Engineer: The target is the antitoxin Xre/MbcA/ParS-like toxin-binding domain-containing protein from Sphingomonas: MPADSAERQGRVTTLAWRLLGGRDEAMAFLNNHDEMLGGRPLDLAVASVEGCEAVERAIAAKAVA

The starting antibody Fv, numbered sequentially along each chain, is: VH: QVQLQQSGPRLVRPSQTLSLTCAISGDSITSSRAIWSWIRQSPSRGLEWLGRTTYSDGWQNDYAVSVKSRITVNPDTSRNQFTLQLNSVTPEDTALYYCARTSVPVGSTDELKSYWGQGTLVTVSS VL: QSALTQPASVSGSPGQSITISCTGTSSDIGRNDAVSWYQQHPDKAPKVLLYEVSKRTSGVSSRFSGSKSGNTASLTISGLQAEDQADYHCSSLTSNLEVVFGGGTKLTVL

Folding the sequences together gives this model.
Amino acid sequence: MPADSAERQGRVTTLAWRLLGGRDEAMAFLNNHDEMLGGRPLDLAVASVEGCEAVERAIAAKAVA
Amino acid sequence: QVQLQQSGPRLVRPSQTLSLTCAISGDSITSSRAIWSWIRQSPSRGLEWLGRTTYSDGWQNDYAVSVKSRITVNPDTSRNQFTLQLNSVTPEDTALYYCARTSVPVGSTDELKSYWGQGTLVTVSS
Amino acid sequence: QSALTQPASVSGSPGQSITISCTGTSSDIGRNDAVSWYQQHPDKAPKVLLYEVSKRTSGVSSRFSGSKSGNTASLTISGLQAEDQADYHCSSLTSNLEVVFGGGTKLTVL
Repeated sequence: MPADSAERQGRVTTLAWRLLGGRDEAMAFLNNHDEMLGGRPLDLAVASVEGCEAVERAIAAKAVA
Repeated sequence: QVQLQQSGPRLVRPSQTLSLTCAISGDSITSSRAIWSWIRQSPSRGLEWLGRTTYSDGWQNDYAVSVKSRITVNPDTSRNQFTLQLNSVTPEDTALYYCARTSVPVGSTDELKSYWGQGTLVTVSS
Repeated sequence: QSALTQPASVSGSPGQSITISCTGTSSDIGRNDAVSWYQQHPDKAPKVLLYEVSKRTSGVSSRFSGSKSGNTASLTISGLQAEDQADYHCSSLTSNLEVVFGGGTKLTVL
């Protein structure tokens, strides 16, 4: 895997673990098709900078106090 | 049904450590998709998020920058509770303290669920 | 300091629509869609009304709606009712993954 794609994968994985409340929930989000994103979040993050940013925004949007 | 019951002292002297407990019933502290938080409220500063703990690859903590040097949030799985410790308190730490549990919606069928404790008014005074 | 700015108070008559603003920065409201709105009646804990800018929690009337543009989020309450009289707080997520709140708005229904 290219170094920049690996970095994007690490970023979204870390963010999901911190904000979605558990490893299992983070992996379920990253590995399942998401209709609003239009794909599997992990694939989108690996494929492009724009995809990664979209996935990061989708994860962040779920944060509530 | 999930309930969060708070306990702890109502008066703390300056320079001491404020310790509060949030006991959970109706759910497990290791429940998936649960975010466990402390929030406080004062007339001068309104609501302030202090920090959270989540269970992922072990327990992960995030703290507000304003208190990061003084705060610890400790989950206790054997007692099904989590605690707030705030060191070196000053009168500016006087506030109504809340614990909260938030269930993050993942997927189109999930709904946000948010449960708050009853609140504990802590006064920091000589 | 990335505190969000809300008006201290807003008032309206029954049946009117009102809007409460919540202004932050490009490091919070402008960065992501993690905007939430809380309703707080006297002596009660805050209750989440909206999350993800505009999504209502279960049981919240469609009279409550949310939006954002740039660094400003808005809560609109249509068909104002006496029970809407409460404090309203907005929140966002900073680039440091901190939750930050606005100063709160007291809504009075006259």

Analyst: Every structure and effect here is a computed prediction, with nothing measured in a lab.

Engineer: What does heavy-chain S32V with light-chain D33E+E52D do?

Analyst: It is predicted to weaken binding greatly, so the start remains the reference, the best design so far. Originally, light-chain E52 rests against target A61, while the other two positions only graze the target. The edited antibody cannot be placed reliably, leaving no new contacts to show which edit is responsible.

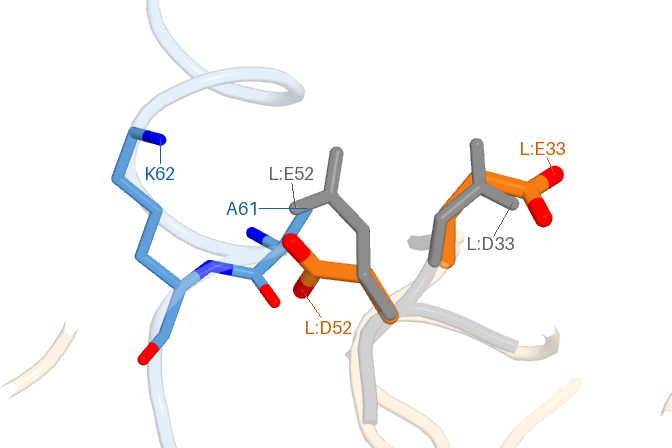
Light-chain D33E+E52D is overlaid on the earlier pose near target A61 and K62, with old side chains gray, new ones orange and target residues blue. In every panel, a dashed line is a polar contact in that particular model; some don't hold up in repeat predictions, and the text doesn't count them.

Engineer: What about light-chain V99F?

Analyst: It is expected to help greatly, and this design becomes the reference. Valine at this CDR-L3 position reaches only target A65, whereas phenylalanine covers A63, V64 and A65. The larger ring probably suits these nonpolar side chains. Heavy-chain R52 also gains a hydrogen bond to the target's R18 backbone, although those from heavy-chain P105 and light-chain Y38 disappear.

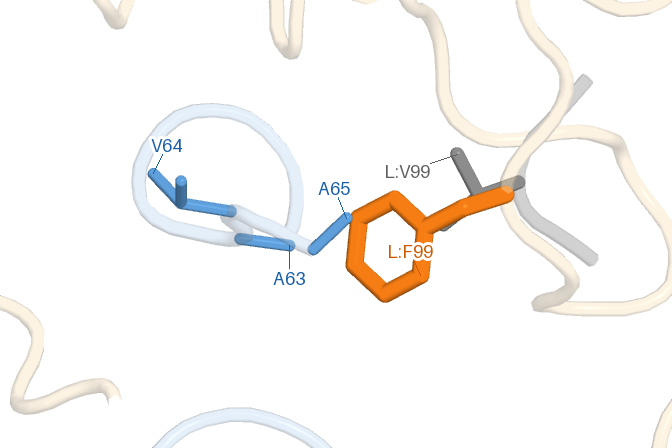
Light-chain V99F is shown with target A63, V64 and A65.

Engineer: And light-chain T94D+N96D?

Analyst: The pair is predicted to be neutral and is not kept. In CDR-L3, position 94 has no lasting target contact either way, and position 96 still only brushes target R18. The added charges seem too peripheral to matter.

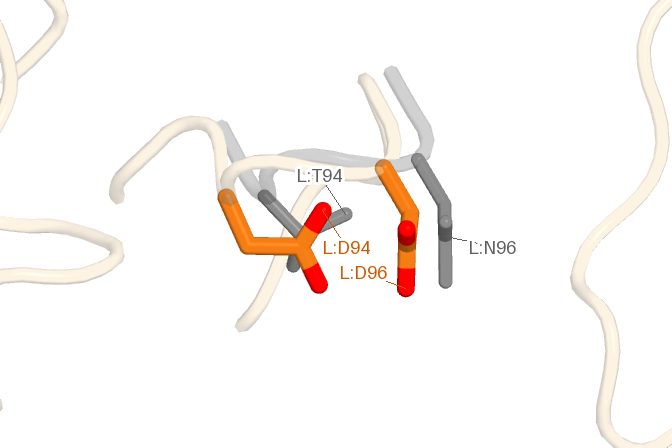
Light-chain T94D+N96D appears with no target residue close enough to draw.

Engineer: How does heavy-chain V104W fare?

Analyst: It is predicted to destabilize the complex, so valine stays. This CDR-H3 valine lies against target L20 and V64. Tryptophan keeps L20 but trades V64 for K62, and heavy-chain V106 loses target F29. The ring may be too bulky for the loop to sit as before.

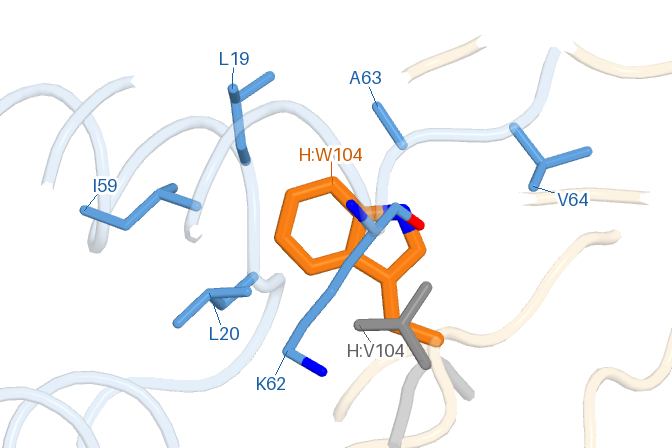
Heavy-chain V104W is shown with target residues including L20, K62 and V64.

Engineer: What happens with heavy-chain I35L?

Analyst: No real change is predicted, and the reference stands. Both side chains meet target G21 from CDR-H1, suggesting that either nonpolar shape serves. Heavy-chain S56 loses its hydrogen bond to target W17 at no evident cost.

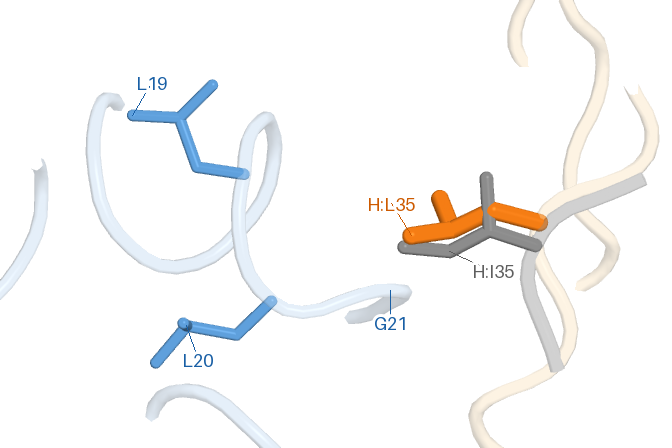
Heavy-chain I35L appears beside target L19, L20 and G21.

Engineer: What about heavy-chain Q60Y with light-chain L97D+F99M?

Analyst: Together they are predicted to be neutral, and none is carried forward. Light-chain 97 swaps contacts with target L15 and R18 for hydrogen bonds to W17 and the R23 backbone. Heavy-chain Y60 meets target R18, while light-chain 99 lets go of the target's tail. The antibody shifts position, so a different arrangement may be offsetting the losses.

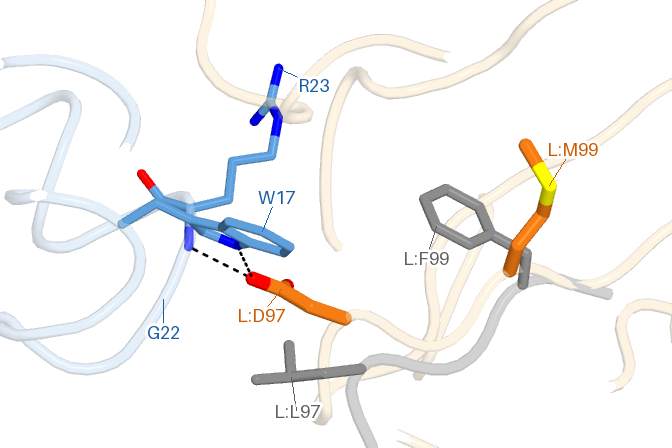
Light-chain L97D+F99M is shown near target W17, G22 and R23, with the old binder overlaid on the new pose.

Engineer: And heavy-chain R33A with light-chain F99L?

Analyst: This design is expected to hurt binding and is dropped. The alanine still touches target E25 and adds a backbone hydrogen bond to it. The leucine holds target A63 and A65 but misses V64, which heavy-chain V104 also loses. Poorer coverage of the tail is a plausible cause, though neither edit is isolated.

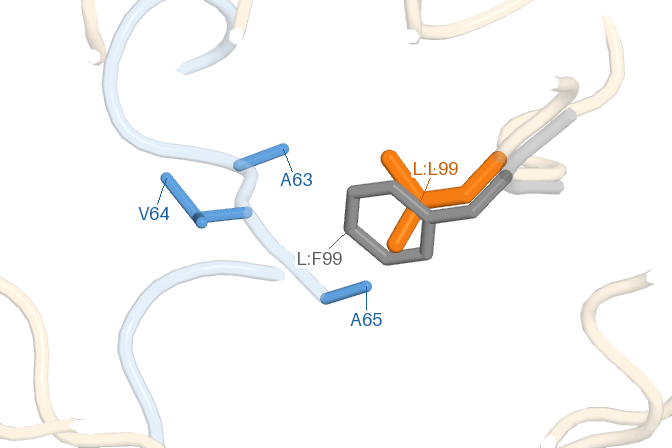
Light-chain F99L appears with target A63, V64 and A65.

Engineer: What does heavy-chain R33N with light-chain N32F do?

Analyst: It is predicted to strengthen binding, and both edits enter the reference. Heavy-chain 33 stays against target E25 and light-chain 32 against target A60, while light-chain L93 gains target A63. A ring may suit the nonpolar A60 better than an amide does, but the credit cannot be divided between the edits.

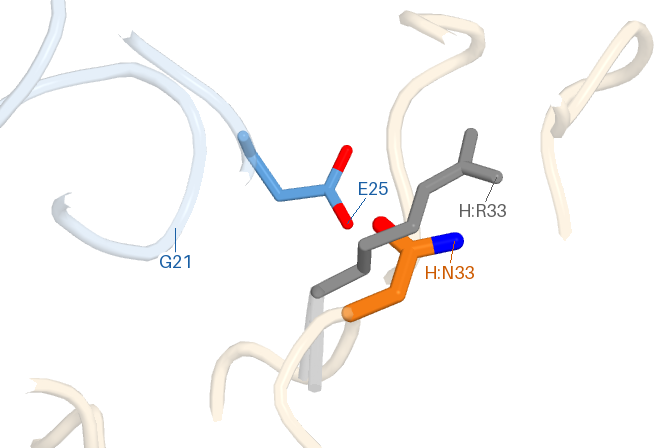
Heavy-chain R33N is shown beside target G21 and E25.

Engineer: How about heavy-chain I35L+V106E with light-chain E52M?

Analyst: That combination is predicted to be deleterious, so the reference holds. Heavy-chain V106 touches target L20 and E25, whereas glutamate keeps neither, perhaps because its charge suits neither a leucine nor another acid. Heavy-chain L35 only skims target G21, and light-chain M52 retains target A61. Any of the edits could contribute.

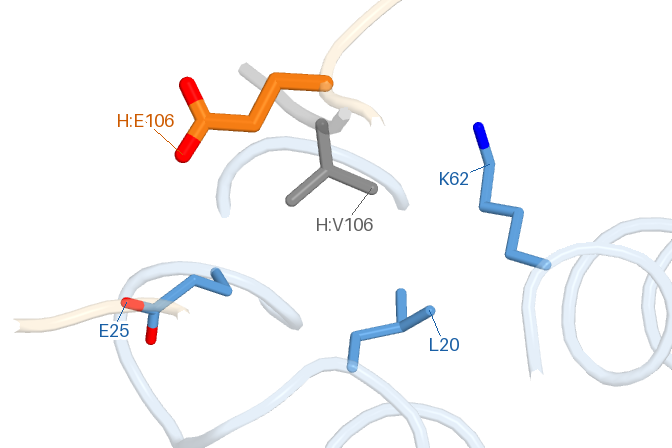
Heavy-chain V106E appears with target L20, E25 and K62.

Engineer: And heavy-chain I35N?

Analyst: It is expected to hurt, and isoleucine stays. Asparagine gives up the contact with target G21, and heavy-chain D62 no longer lies against target R18. Since leucine alone is tolerated, the position probably needs a nonpolar side chain against the exposed glycine backbone.

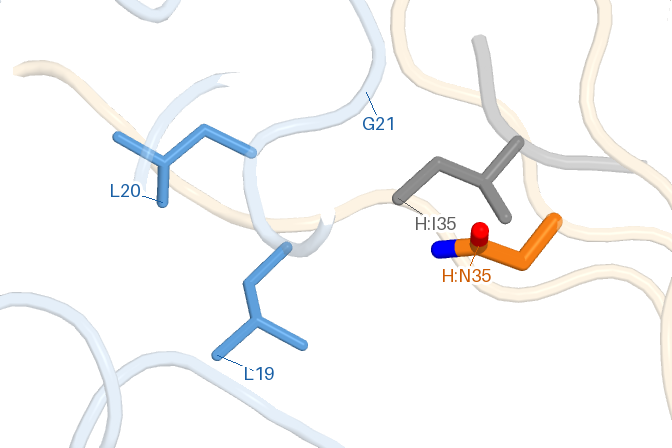
Heavy-chain I35N is shown near target L19, L20 and G21.

Engineer: What happens with light-chain F99V?

Analyst: The reversal is predicted to weaken binding, so phenylalanine remains. Valine again reaches only target A65, abandoning A63 and V64. Light-chain Y38 recovers its hydrogen bond to the target's A65 backbone, but heavy-chain R52 loses its own to target R18. This supports the idea that the ring's reach matters in this pose.

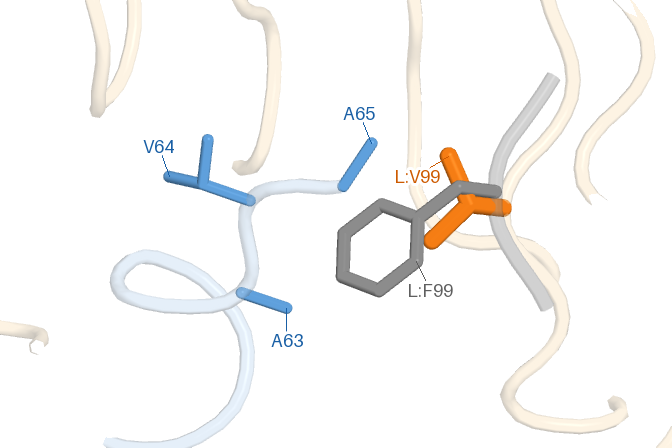
Light-chain F99V appears beside target A63, V64 and A65.

Engineer: What about heavy-chain T54N with light-chain A34E?

Analyst: They are predicted to destabilize the complex severely and are discarded. In the reference, heavy-chain T54 meets target G21 and light-chain A34 meets target A61. The variant has no dependable placement. A long, charged glutamate may not fit where two alanines meet, though the heavy-chain edit could also be responsible.

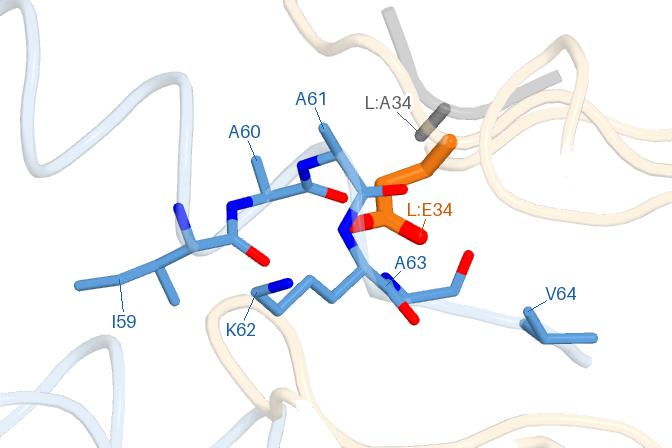
Light-chain A34E is overlaid on the earlier pose beside target I59 through V64.

Engineer: How does heavy-chain N33R+R52T fare?

Analyst: It is expected to hurt greatly, leaving the reference unchanged. Beforehand, heavy-chain N33 touches target E25 and heavy-chain R52 hydrogen-bonds to the target's R18 backbone. Afterward, the arrangement is too uncertain to read. Earlier references accommodate arginine at 33, so suspicion falls on R52T, although it never appears alone.

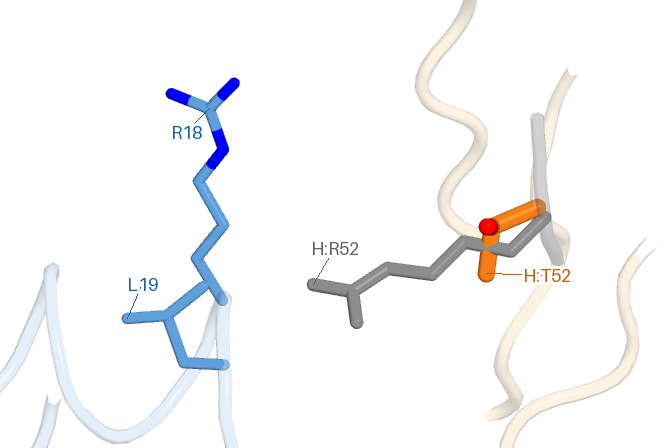
Heavy-chain R52T is overlaid on the earlier pose near target R18 and L19.

Engineer: And heavy-chain G107R with light-chain F32Y+A34G?

Analyst: This design is predicted to stabilize the complex and becomes the reference. Heavy-chain 107 still only grazes target A28, and light-chain Y32 keeps target A60. Light-chain G34 touches target A61 more lightly than alanine does, while light-chain D33 now settles against it. Removing the methyl may let CDR-L1 adjust, but no single edit can be credited.

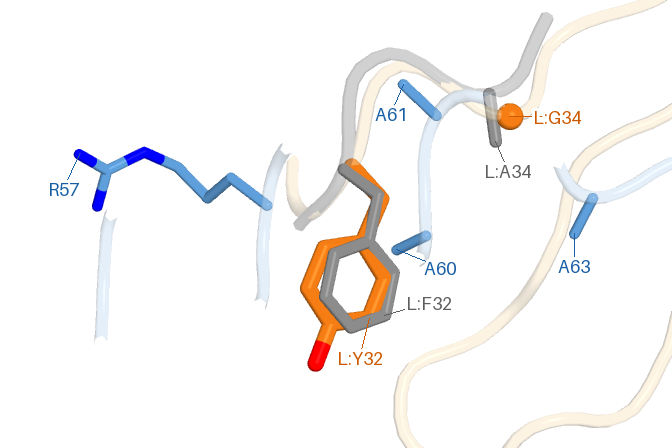
Light-chain F32Y+A34G is shown with target R57, A60, A61 and A63.

Engineer: What does heavy-chain R107K do?

Analyst: Predicted binding is about the same, so arginine stays. Lysine loses a faint contact with target A28, and heavy-chain V106 loses target L20. This edge position appears to accept either basic residue.

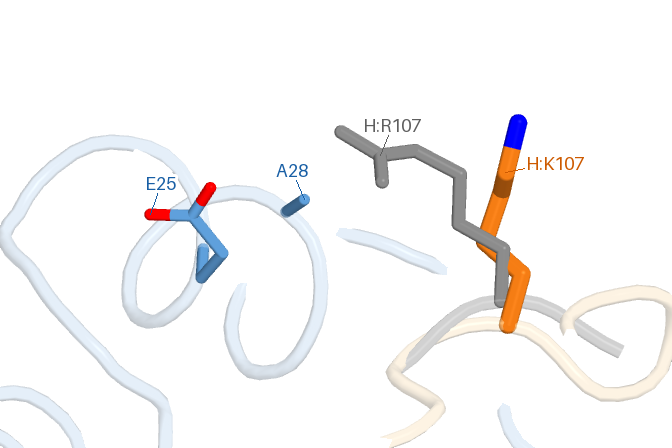
Heavy-chain R107K appears near target E25 and A28.

Engineer: What about heavy-chain S32N?

Analyst: It is predicted to be neutral and is not adopted. Serine rests on target D24, whereas asparagine only brushes D24 and E25, suggesting that this CDR-H1 contact contributes little.

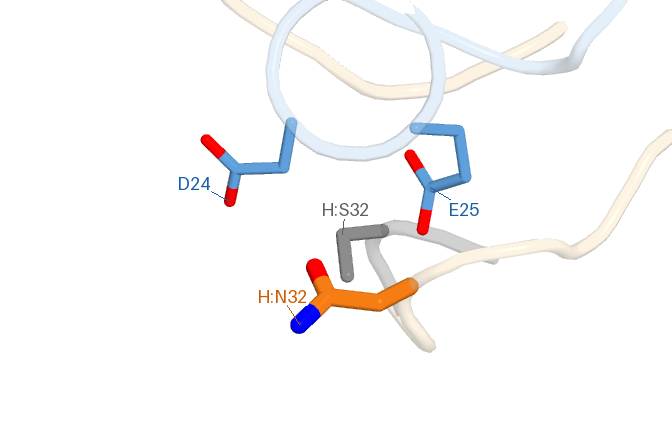
Heavy-chain S32N is shown beside target D24 and E25.

Engineer: And heavy-chain D57E with light-chain Y51F+F99L?

Analyst: These edits are predicted to weaken binding and are left out. Heavy-chain 57 keeps its salt bridge to target R23 but leaves W17. Light-chain F51 retains target V64, while light-chain L99 and heavy-chain T102 both lose it. That echoes the other F99L design, though accompanying edits again obscure the cause.

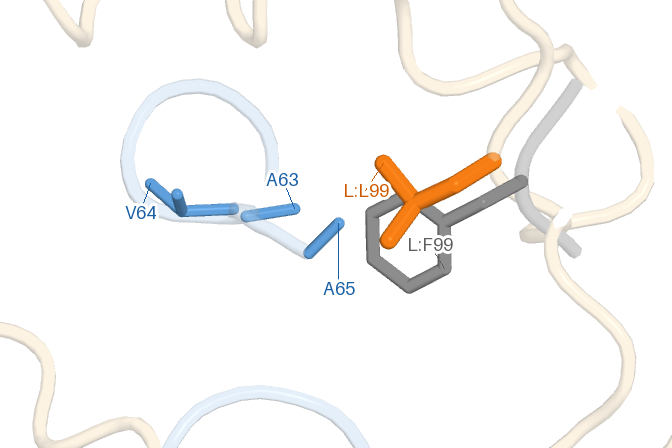
Light-chain F99L is drawn with target A63, V64 and A65.

Engineer: Which design is best overall?

Analyst: The one carrying heavy-chain R33N+G107R and light-chain N32Y+A34G+V99F. These edits are predicted to strengthen binding greatly over the start, with a confidently modelled interface. Its sequence is: VH: QVQLQQSGPRLVRPSQTLSLTCAISGDSITSSNAIWSWIRQSPSRGLEWLGRTTYSDGWQNDYAVSVKSRITVNPDTSRNQFTLQLNSVTPEDTALYYCARTSVPVRSTDELKSYWGQGTLVTVSS VL: QSALTQPASVSGSPGQSITISCTGTSSDIGRYDGVSWYQQHPDKAPKVLLYEVSKRTSGVSSRFSGSKSGNTASLTISGLQAEDQADYHCSSLTSNLEFVFGGGTKLTVL

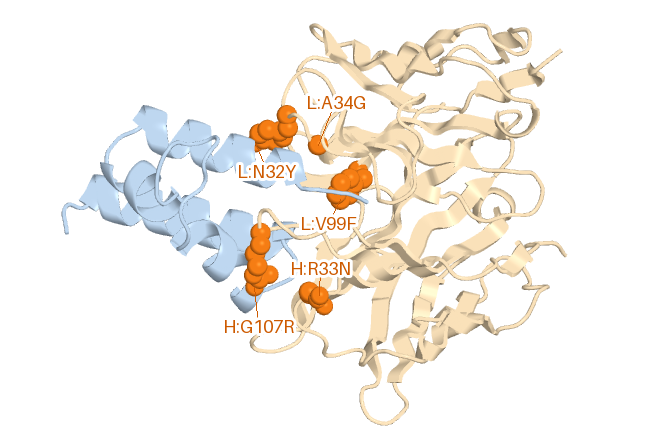
The whole final complex shows the target in pale blue and the binder in pale orange, with side chains that differ from the start as orange spheres.

Engineer: What does this target want from a binder?

Analyst: The predictions chiefly favor nonpolar coverage of the target's A63, V64 and A65 tail. Phenylalanine at light-chain 99 has the clearest support, alongside a compact valine at heavy-chain 104. Target G21 favors an aliphatic partner at heavy-chain 35.

Combined edits more tentatively favor an aromatic at light-chain 32, a tiny residue at light-chain 34 and valine at heavy-chain 106. They also support keeping heavy-chain R52 and D57, which make polar contacts with target R18 and R23.

The predictions argue against tryptophan at heavy-chain 104, asparagine at heavy-chain 35 and shrinking light-chain 99 in this pose. With less certainty, they also disfavor glutamate at light-chain 34 or heavy-chain 106.